# Substitutions at a nanobody interface

The target is a nucleotidyltransferase domain-containing protein from a Nitrospirota bacterium.

Target sequence: MATKALKRENRPELRGFVRGVSRDLGDLLEEIILFGSAARGSLKPDSDIDVLVVLKRRSLSSSREVTRLATEMLLRYGRYLSVKIMTRRMFQNLLRLETPFMLNIRRDGKVLWKKG

Starting nanobody, numbered sequentially along the chain: QVQLVESVGGLVQPGDSLRLSCAASGPTSGILLTAWFRQVPGKEREFVSHITILGVALYADSVEGRFTISRDSAKRTVYLQMNTLAPEDTAAYYCAAAGLSGGGLSLRRGIDSWGQGTLVTVSS

All structures and binding outcomes here are computational estimates, and none has been measured.

## 1. Position 105

Changing binder leucine 105 to phenylalanine leaves the ranking about the same. This CDR3 leucine only grazes target Thr67, Ala70, Leu81 and Ser82, and the ring lies just as loosely near target Asp48, Tyr80 and Ser82. The extra hydrophobic surface apparently finds nothing to settle against. The starting design stays.

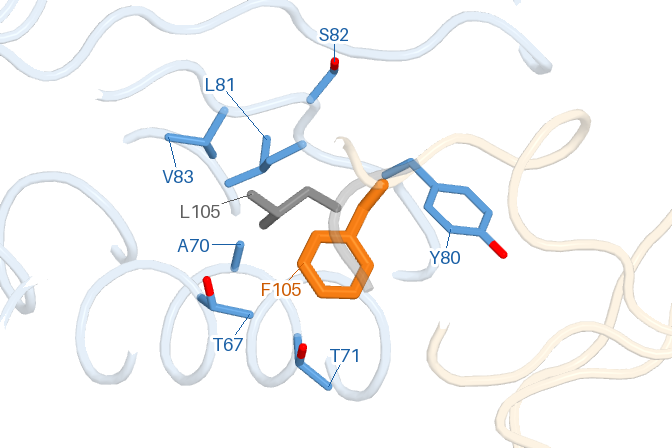
Leucine 105 to phenylalanine, with the old side chain gray, the new one orange, and target residues including Thr67, Tyr80 and Ser82 blue. Only one of the repeated predictions is pictured each time, with dashes for its possible hydrogen bonds; the text follows the consensus of the predictions, so the two can differ.

## 2. Position 59

With binder tyrosine 59 to phenylalanine, the design comes out about level in the prediction. Either ring at this CDR2 position merely brushes target Pro45, so the tyrosine hydroxyl seems to contribute little to the interface. The substitution is not kept.

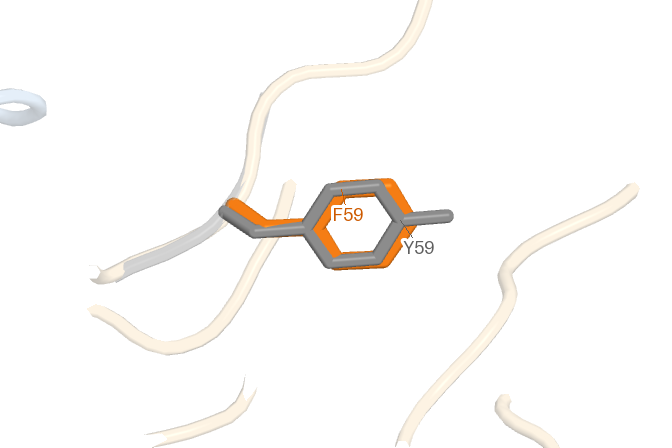
Tyrosine 59 to phenylalanine, with no target residue near enough to draw.

## 3. Positions 52, 54, 105 and 107

This design combines threonine 52 to aspartate, leucine 54 to serine, leucine 105 to isoleucine and leucine 107 to isoleucine. It ranks far lower than the start and is dropped.

Originally, binder Thr52 and Leu54 rest against target Leu75, with Thr52 also hydrogen bonding to its backbone, while binder Leu107 meets target Tyr80. The variant cannot be placed reliably. Charged and polar groups may suit the greasy Leu75 poorly, but no single substitution can be blamed.

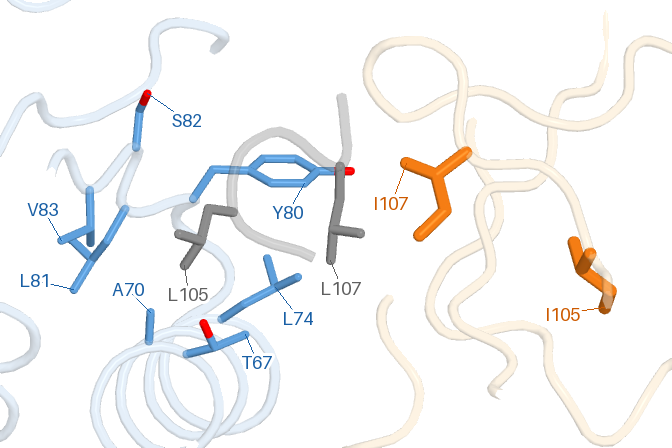
Leucine 105 to isoleucine and leucine 107 to isoleucine, laid onto the earlier pose near target Thr67, Leu74 and Tyr80.

## 4. Position 58

Binder leucine 58 to phenylalanine is computed to be unfavorable, so the starting design stands. The CDR2 leucine lightly touches target Pro45, Gly78 and Arg79, whereas the variant's binding geometry is uncertain. A rigid ring may be hard to accommodate beside these target loops.

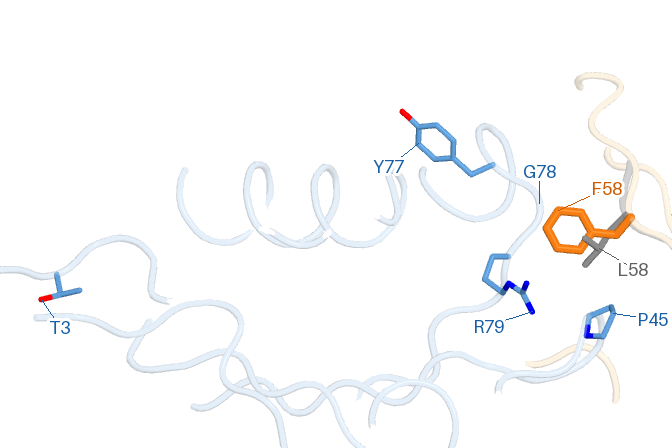
Leucine 58 to phenylalanine, with target Pro45, Tyr77, Gly78 and Arg79.

## 5. Position 56

Changing binder valine 56 to alanine comes out ahead in the prediction, giving a new best design so far. In CDR2, valine contacts target Arg76 and Tyr77, while alanine keeps only Tyr77. Meanwhile binder Thr52 gains contact with target Leu74, and binder Leu58 with target Pro45. Removing the branched side chain plausibly lets its neighbors settle closer.

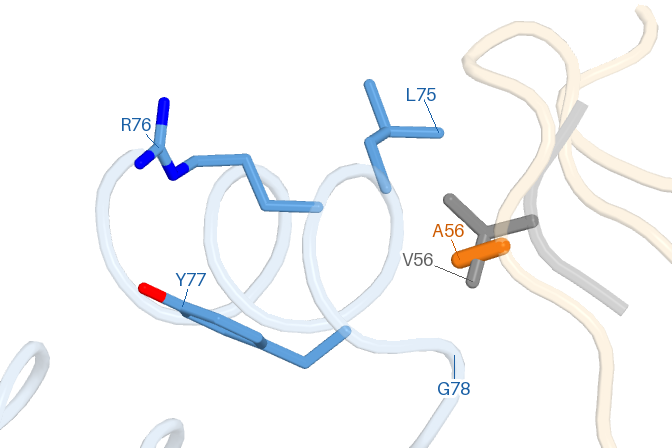
Valine 56 to alanine, beside target Leu75, Arg76, Tyr77 and Gly78.

## 6. Positions 33, 52, 107 and 109

The substitutions are leucine 33 to asparagine, threonine 52 to methionine, leucine 107 to tyrosine and arginine 109 to tyrosine. Together they fall far behind the Ala56 design in the prediction and are discarded.

Beforehand, binder Leu33 and Leu107 both contact target Leu74 and Tyr80, binder Thr52 hydrogen bonds to the target Leu75 backbone, and binder Arg109 forms a salt bridge with target Asp48. No dependable pose emerges afterward. Losing hydrophobic fit, a hydroxyl or a positive charge could each contribute.

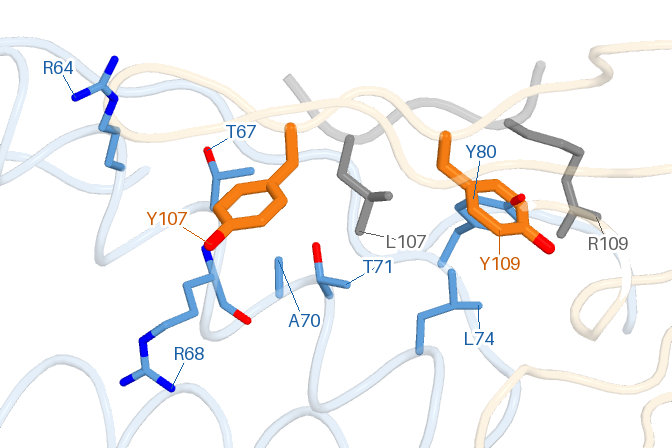
Arginine 109 to tyrosine and leucine 107 to tyrosine, laid onto the earlier pose near target Thr67, Leu74 and Tyr80.

## 7. Position 54

Binder leucine 54 to glycine ranks lower than the best design so far. The CDR2 contact with target Leu75 almost disappears, and the pose shifts, moving binder Leu58 from target Pro45 to Gly78 and Arg79. Leu54 probably helps seat the loop by covering a hydrophobic side chain, and it is retained.

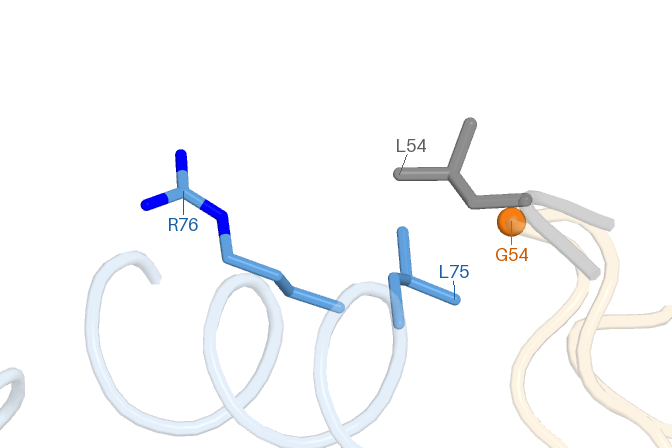
Leucine 54 to glycine, beside target Leu75 and Arg76.

## 8. Position 105

Changing binder leucine 105 to alanine is computed to be roughly neutral and is not adopted. In the Ala56 design, Leu105 contacts target Leu60 and Arg64, and its backbone hydrogen bonds to target Thr67. Alanine only skims Thr67, and binder His50 loses contact with target Tyr80. The lost contacts appear to matter little.

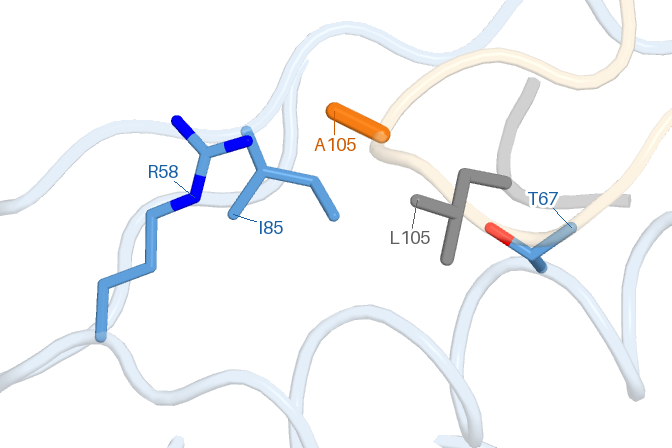
Leucine 105 to alanine, with the old binder laid onto the new pose near target Arg58, Thr67 and Ile85.

## 9. Positions 31, 58, 105 and 112

Here the binder takes isoleucine 31 to valine, leucine 58 to glutamine, leucine 105 to alanine and aspartate 112 to valine. The design ranks higher, and all four substitutions are carried forward.

Binder Gln58 exchanges target Pro45 for Gly78, and its amide hydrogen bonds to the target Tyr77 backbone. Binder Ala105 meets target Ser82, while positions 31 and 112 have no consistent contact before or after. In the shifted pose, binder Phe47 reaches target Pro45, binder Leu100 reaches target Thr71, and the binder Gly99 backbone bonds to target Tyr80, although other contacts with Leu74 and Tyr80 are lost. The gain belongs to the combination.

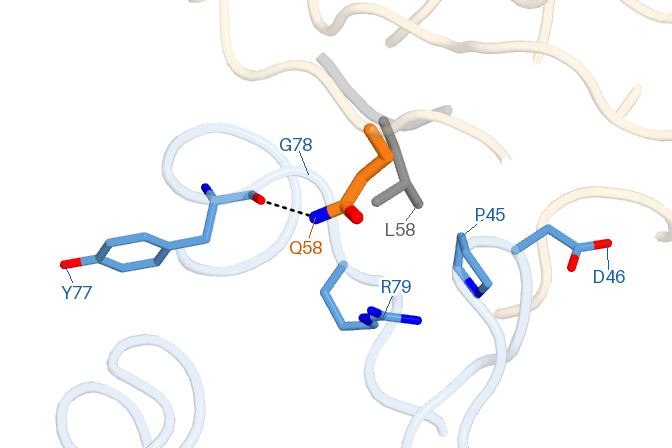
Leucine 58 to glutamine, with target Pro45, Asp46, Tyr77, Gly78 and Arg79.

## 10. Position 56

Binder alanine 56 to tyrosine is computed to be strongly unfavorable. Alanine sits against target Tyr77, whereas the tyrosine variant has no trustworthy placement. Since alanine also outranks valine, space here is probably limited. Ala56 stays.

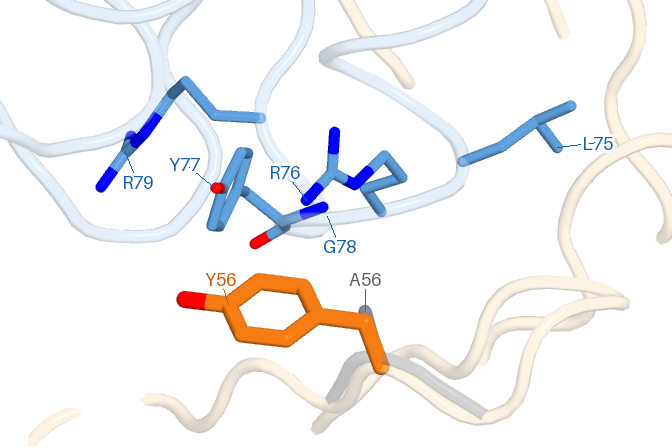
Alanine 56 to tyrosine, laid onto the earlier pose beside target Leu75 through Arg79.

## 11. Positions 32, 33, 59 and 99

This design joins leucine 32 to phenylalanine, leucine 33 to tyrosine, tyrosine 59 to glutamate and glycine 99 to valine. It ranks far lower and is set aside.

In the best design so far, binder Leu32 in CDR1 covers target Leu74 and Leu75, while target Tyr80 contacts binder Leu33 and hydrogen bonds with the Gly99 backbone. Added bulk could crowd this patch, but the variant's pose is too uncertain to show a cause.

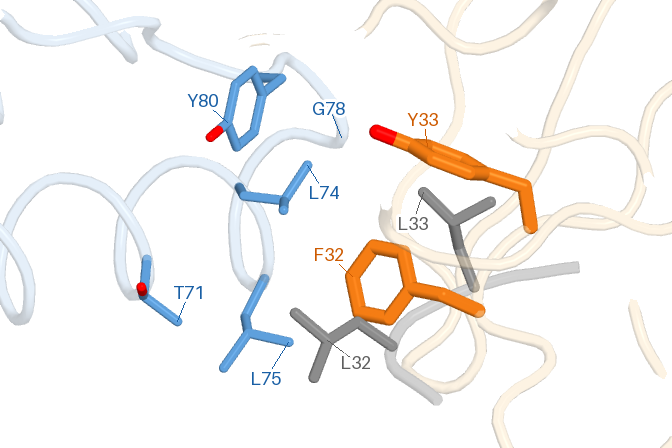
Leucine 32 to phenylalanine and leucine 33 to tyrosine, near target Leu74, Leu75 and Tyr80.

## 12. Position 107

With binder leucine 107 to valine, the design comes out far behind in the prediction and is not kept. The CDR3 leucine leans on target Tyr80, but valine finds no lasting partner. Binder Leu33 and Gly99 also lose their interactions with Tyr80, and binder Gln58 loses target Gly78. In this pose, leucine's reach seems to support the surrounding contacts.

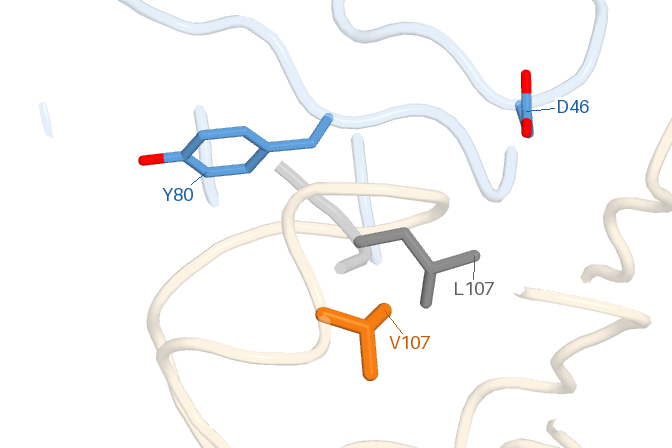
Leucine 107 to valine, with target Asp46 and Tyr80.

## 13. Positions 58 and 110

Pairing glutamine 58 to methionine with glycine 110 to isoleucine is computed to be favorable, and this becomes the best design so far.

Binder Met58 gives up glutamine's hydrogen bond and lays its flexible, nonpolar chain against target Pro45 and Arg79. Binder Ile110 only grazes target Tyr80. As the pose shifts, binder Leu32, Leu33 and Asp61 gain target Thr71, Leu74 and Pro45, respectively. Binder Leu107 leaves Tyr80, and binder Arg108 loses its salt bridge to target Asp46. Either substitution, or both, could drive the rearrangement.

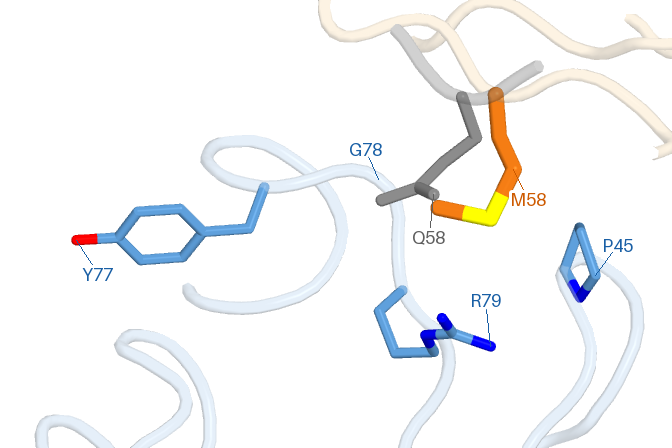
Glutamine 58 to methionine, with target Pro45, Tyr77, Gly78 and Arg79.

## 14. Positions 54 and 108

Leucine 54 to glutamate with arginine 108 to aspartate ranks far lower, and neither is kept. Binder Leu54 had covered target Leu75, while binder Arg108 only brushed target Ser82. The variant cannot be positioned with confidence. A carboxylate beside Leu75 is a plausible liability, though the charge reversal at 108 may also matter.

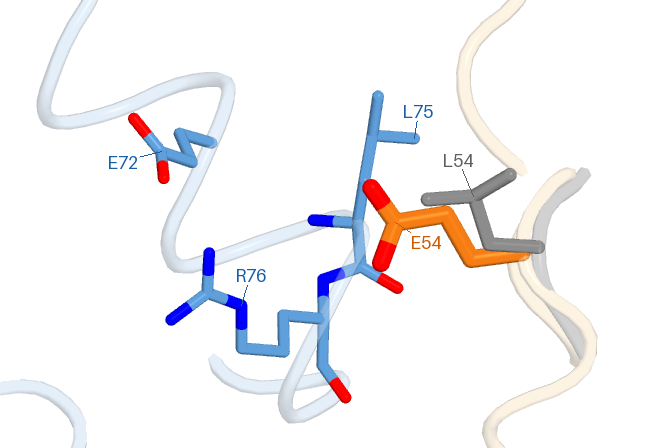
Leucine 54 to glutamate, laid onto the earlier pose near target Glu72, Leu75 and Arg76.

## 15. Position 105

Binder alanine 105 to tyrosine leaves the prediction essentially unchanged, so alanine stays. Both residues hydrogen bond to target Ile85, backbone to backbone, and tyrosine adds contact with target Arg58. A main-chain bond needs no particular side chain, which may explain the tolerance.

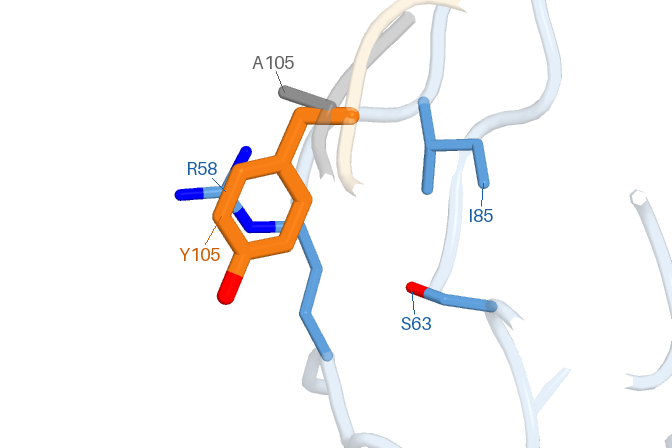
Alanine 105 to tyrosine, with target Arg58, Ser63 and Ile85.

## 16. Positions 58 and 112

Methionine 58 to arginine together with valine 112 to serine is computed to be highly unfavorable, and the pair is dropped.

Binder Arg58 hydrogen bonds to the backbones of target Pro45 and Tyr77, but brings its positive charge close to target Arg79. Binder position 112 still has no regular contact. The pose shifts and CDR3 gains backbone hydrogen bonds, while binder Leu32 loses target Thr71 and Leu74, and binder Leu33 loses target Tyr80. Repulsion and lost hydrophobic contact may outweigh the new bonds.

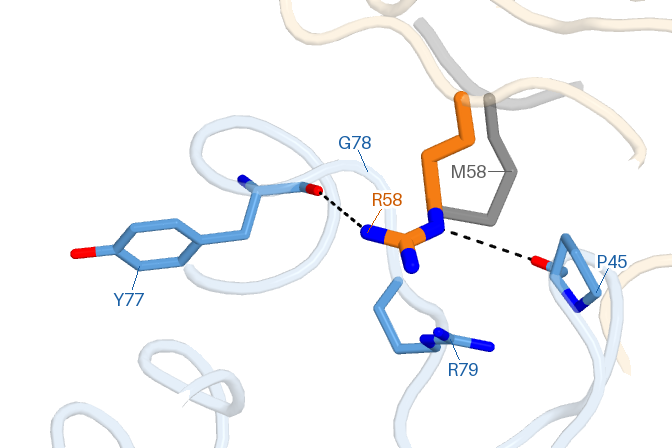
Methionine 58 to arginine, with target Pro45, Tyr77, Gly78 and Arg79.

## 17. Positions 58, 100, 104 and 105

The binder receives methionine 58 to tyrosine, leucine 100 to tryptophan, glycine 104 to tyrosine and alanine 105 to tryptophan. This design comes out far behind in the prediction and is discarded.

Binder Tyr58 adds a hydrogen bond to target Arg79, and binder Trp100 adds one to target Thr71 while leaving Leu74. Binder Tyr104 and Trp105 spread over target Leu60 and Ser63. Elsewhere, binder Leu33 loses target Leu74 and binder Asp61 loses target Pro45. Uncovering Leu74 may be costly, but the contacts do not readily explain so large a drop.

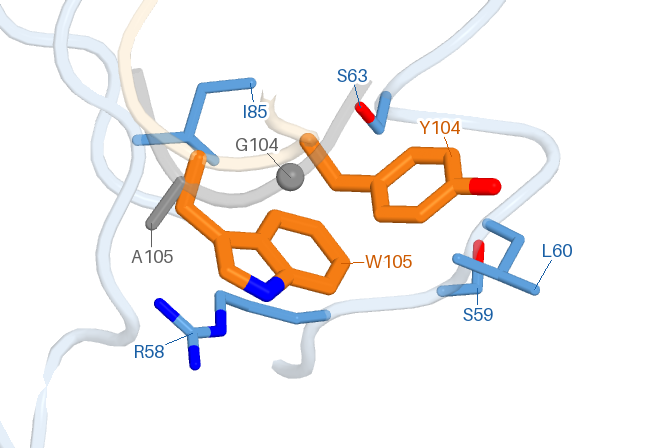
Alanine 105 to tryptophan and glycine 104 to tyrosine, near target Arg58, Leu60, Ser63 and Ile85.

## 18. Position 107

Binder leucine 107 to valine, now made in the Met58 and Ile110 background, ranks higher and is carried forward. Both residues contact target Thr67 and Val83 and form a main-chain hydrogen bond with Val83, so the contacts do not explain the gain. Valine's preference for extended backbones may suit pairing with this target strand. In design 12, the same substitution removed a contact with target Tyr80, which position 107 has since left.

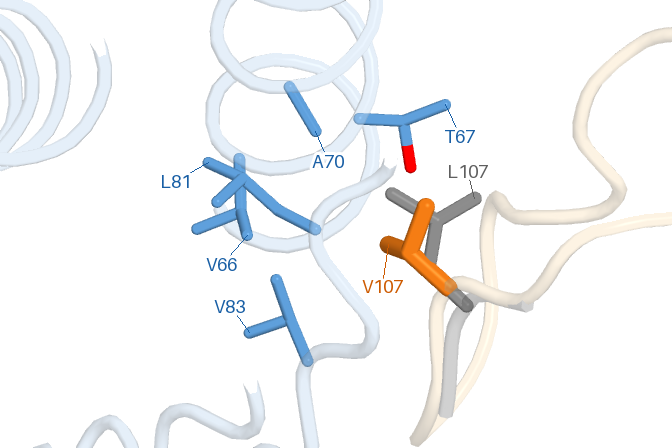
Leucine 107 to valine, with target Val66, Thr67, Ala70, Leu81 and Val83.

## 19. Positions 104 and 107

Glycine 104 to histidine combined with valine 107 to threonine ranks far lower and is not kept. Neither new residue stays in touch with the target, so the backbone bonds to target Ser63 and Val83 disappear. Binder Leu100 also loses target Leu74, and binder Gly103 loses its bond to target Thr67. CDR3 may depend on glycine's flexibility, valine's nonpolar surface, or both.

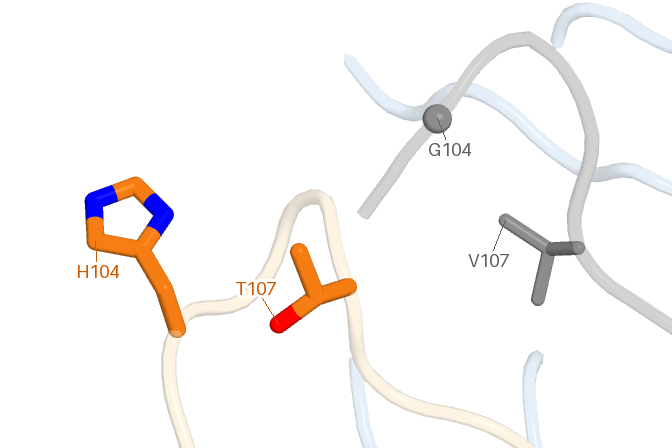
Valine 107 to threonine and glycine 104 to histidine, with the old binder laid onto the new pose and no target residue near enough to draw.

## What the predictions favor

Design 18 is the overall best, ranking far higher than the start with a confidently predicted interface. It carries Val31, Ala56, Met58, Ala105, Val107, Ile110 and Val112.

Final sequence: QVQLVESVGGLVQPGDSLRLSCAASGPTSGVLLTAWFRQVPGKEREFVSHITILGAAMYADSVEGRFTISRDSAKRTVYLQMNTLAPEDTAAYYCAAAGLSGGGASVRRIIVSWGQGTLVTVSS

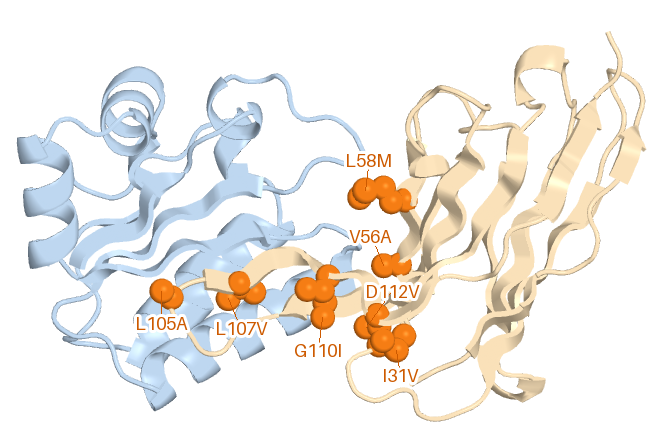
The final complex, with the target pale blue, the binder pale orange and side chains that differ from the start as orange spheres.

The predictions favor aliphatic cover for target Leu74, Leu75 and Tyr80, supplied by binder Leu32, Leu33, Ile53, Leu54 and Leu100. Polar contacts border this patch: binder His50 and Thr52 hydrogen bond to the target backbone at Gly78 and Leu75, and binder Arg109 pairs with target Asp48. The binder's framework adds Phe47 against target Asp46 and Asp61 against target Pro45.

In CDR2, they favor a small side chain at 56, beside target Tyr77, and apparently a flexible, uncharged one at 58, beside target Pro45 and Arg79. In CDR3, the favored arrangement relies on backbone hydrogen bonds from binder Gly99, Gly103, Gly104, Ala105 and Val107. Position 105 tolerates several side chains, whereas 107 prefers an aliphatic residue matched to the pose: leucine when facing target Tyr80, valine when alongside target Val83.

Single substitutions argue against a bulky ring at binder position 56, an aromatic at 58 and removing the side chain at 54. Combined substitutions suggest, less firmly, avoiding acidic groups beside target Leu75, positive charge beside target Arg79, and larger residues in place of binder Gly99 and Gly104.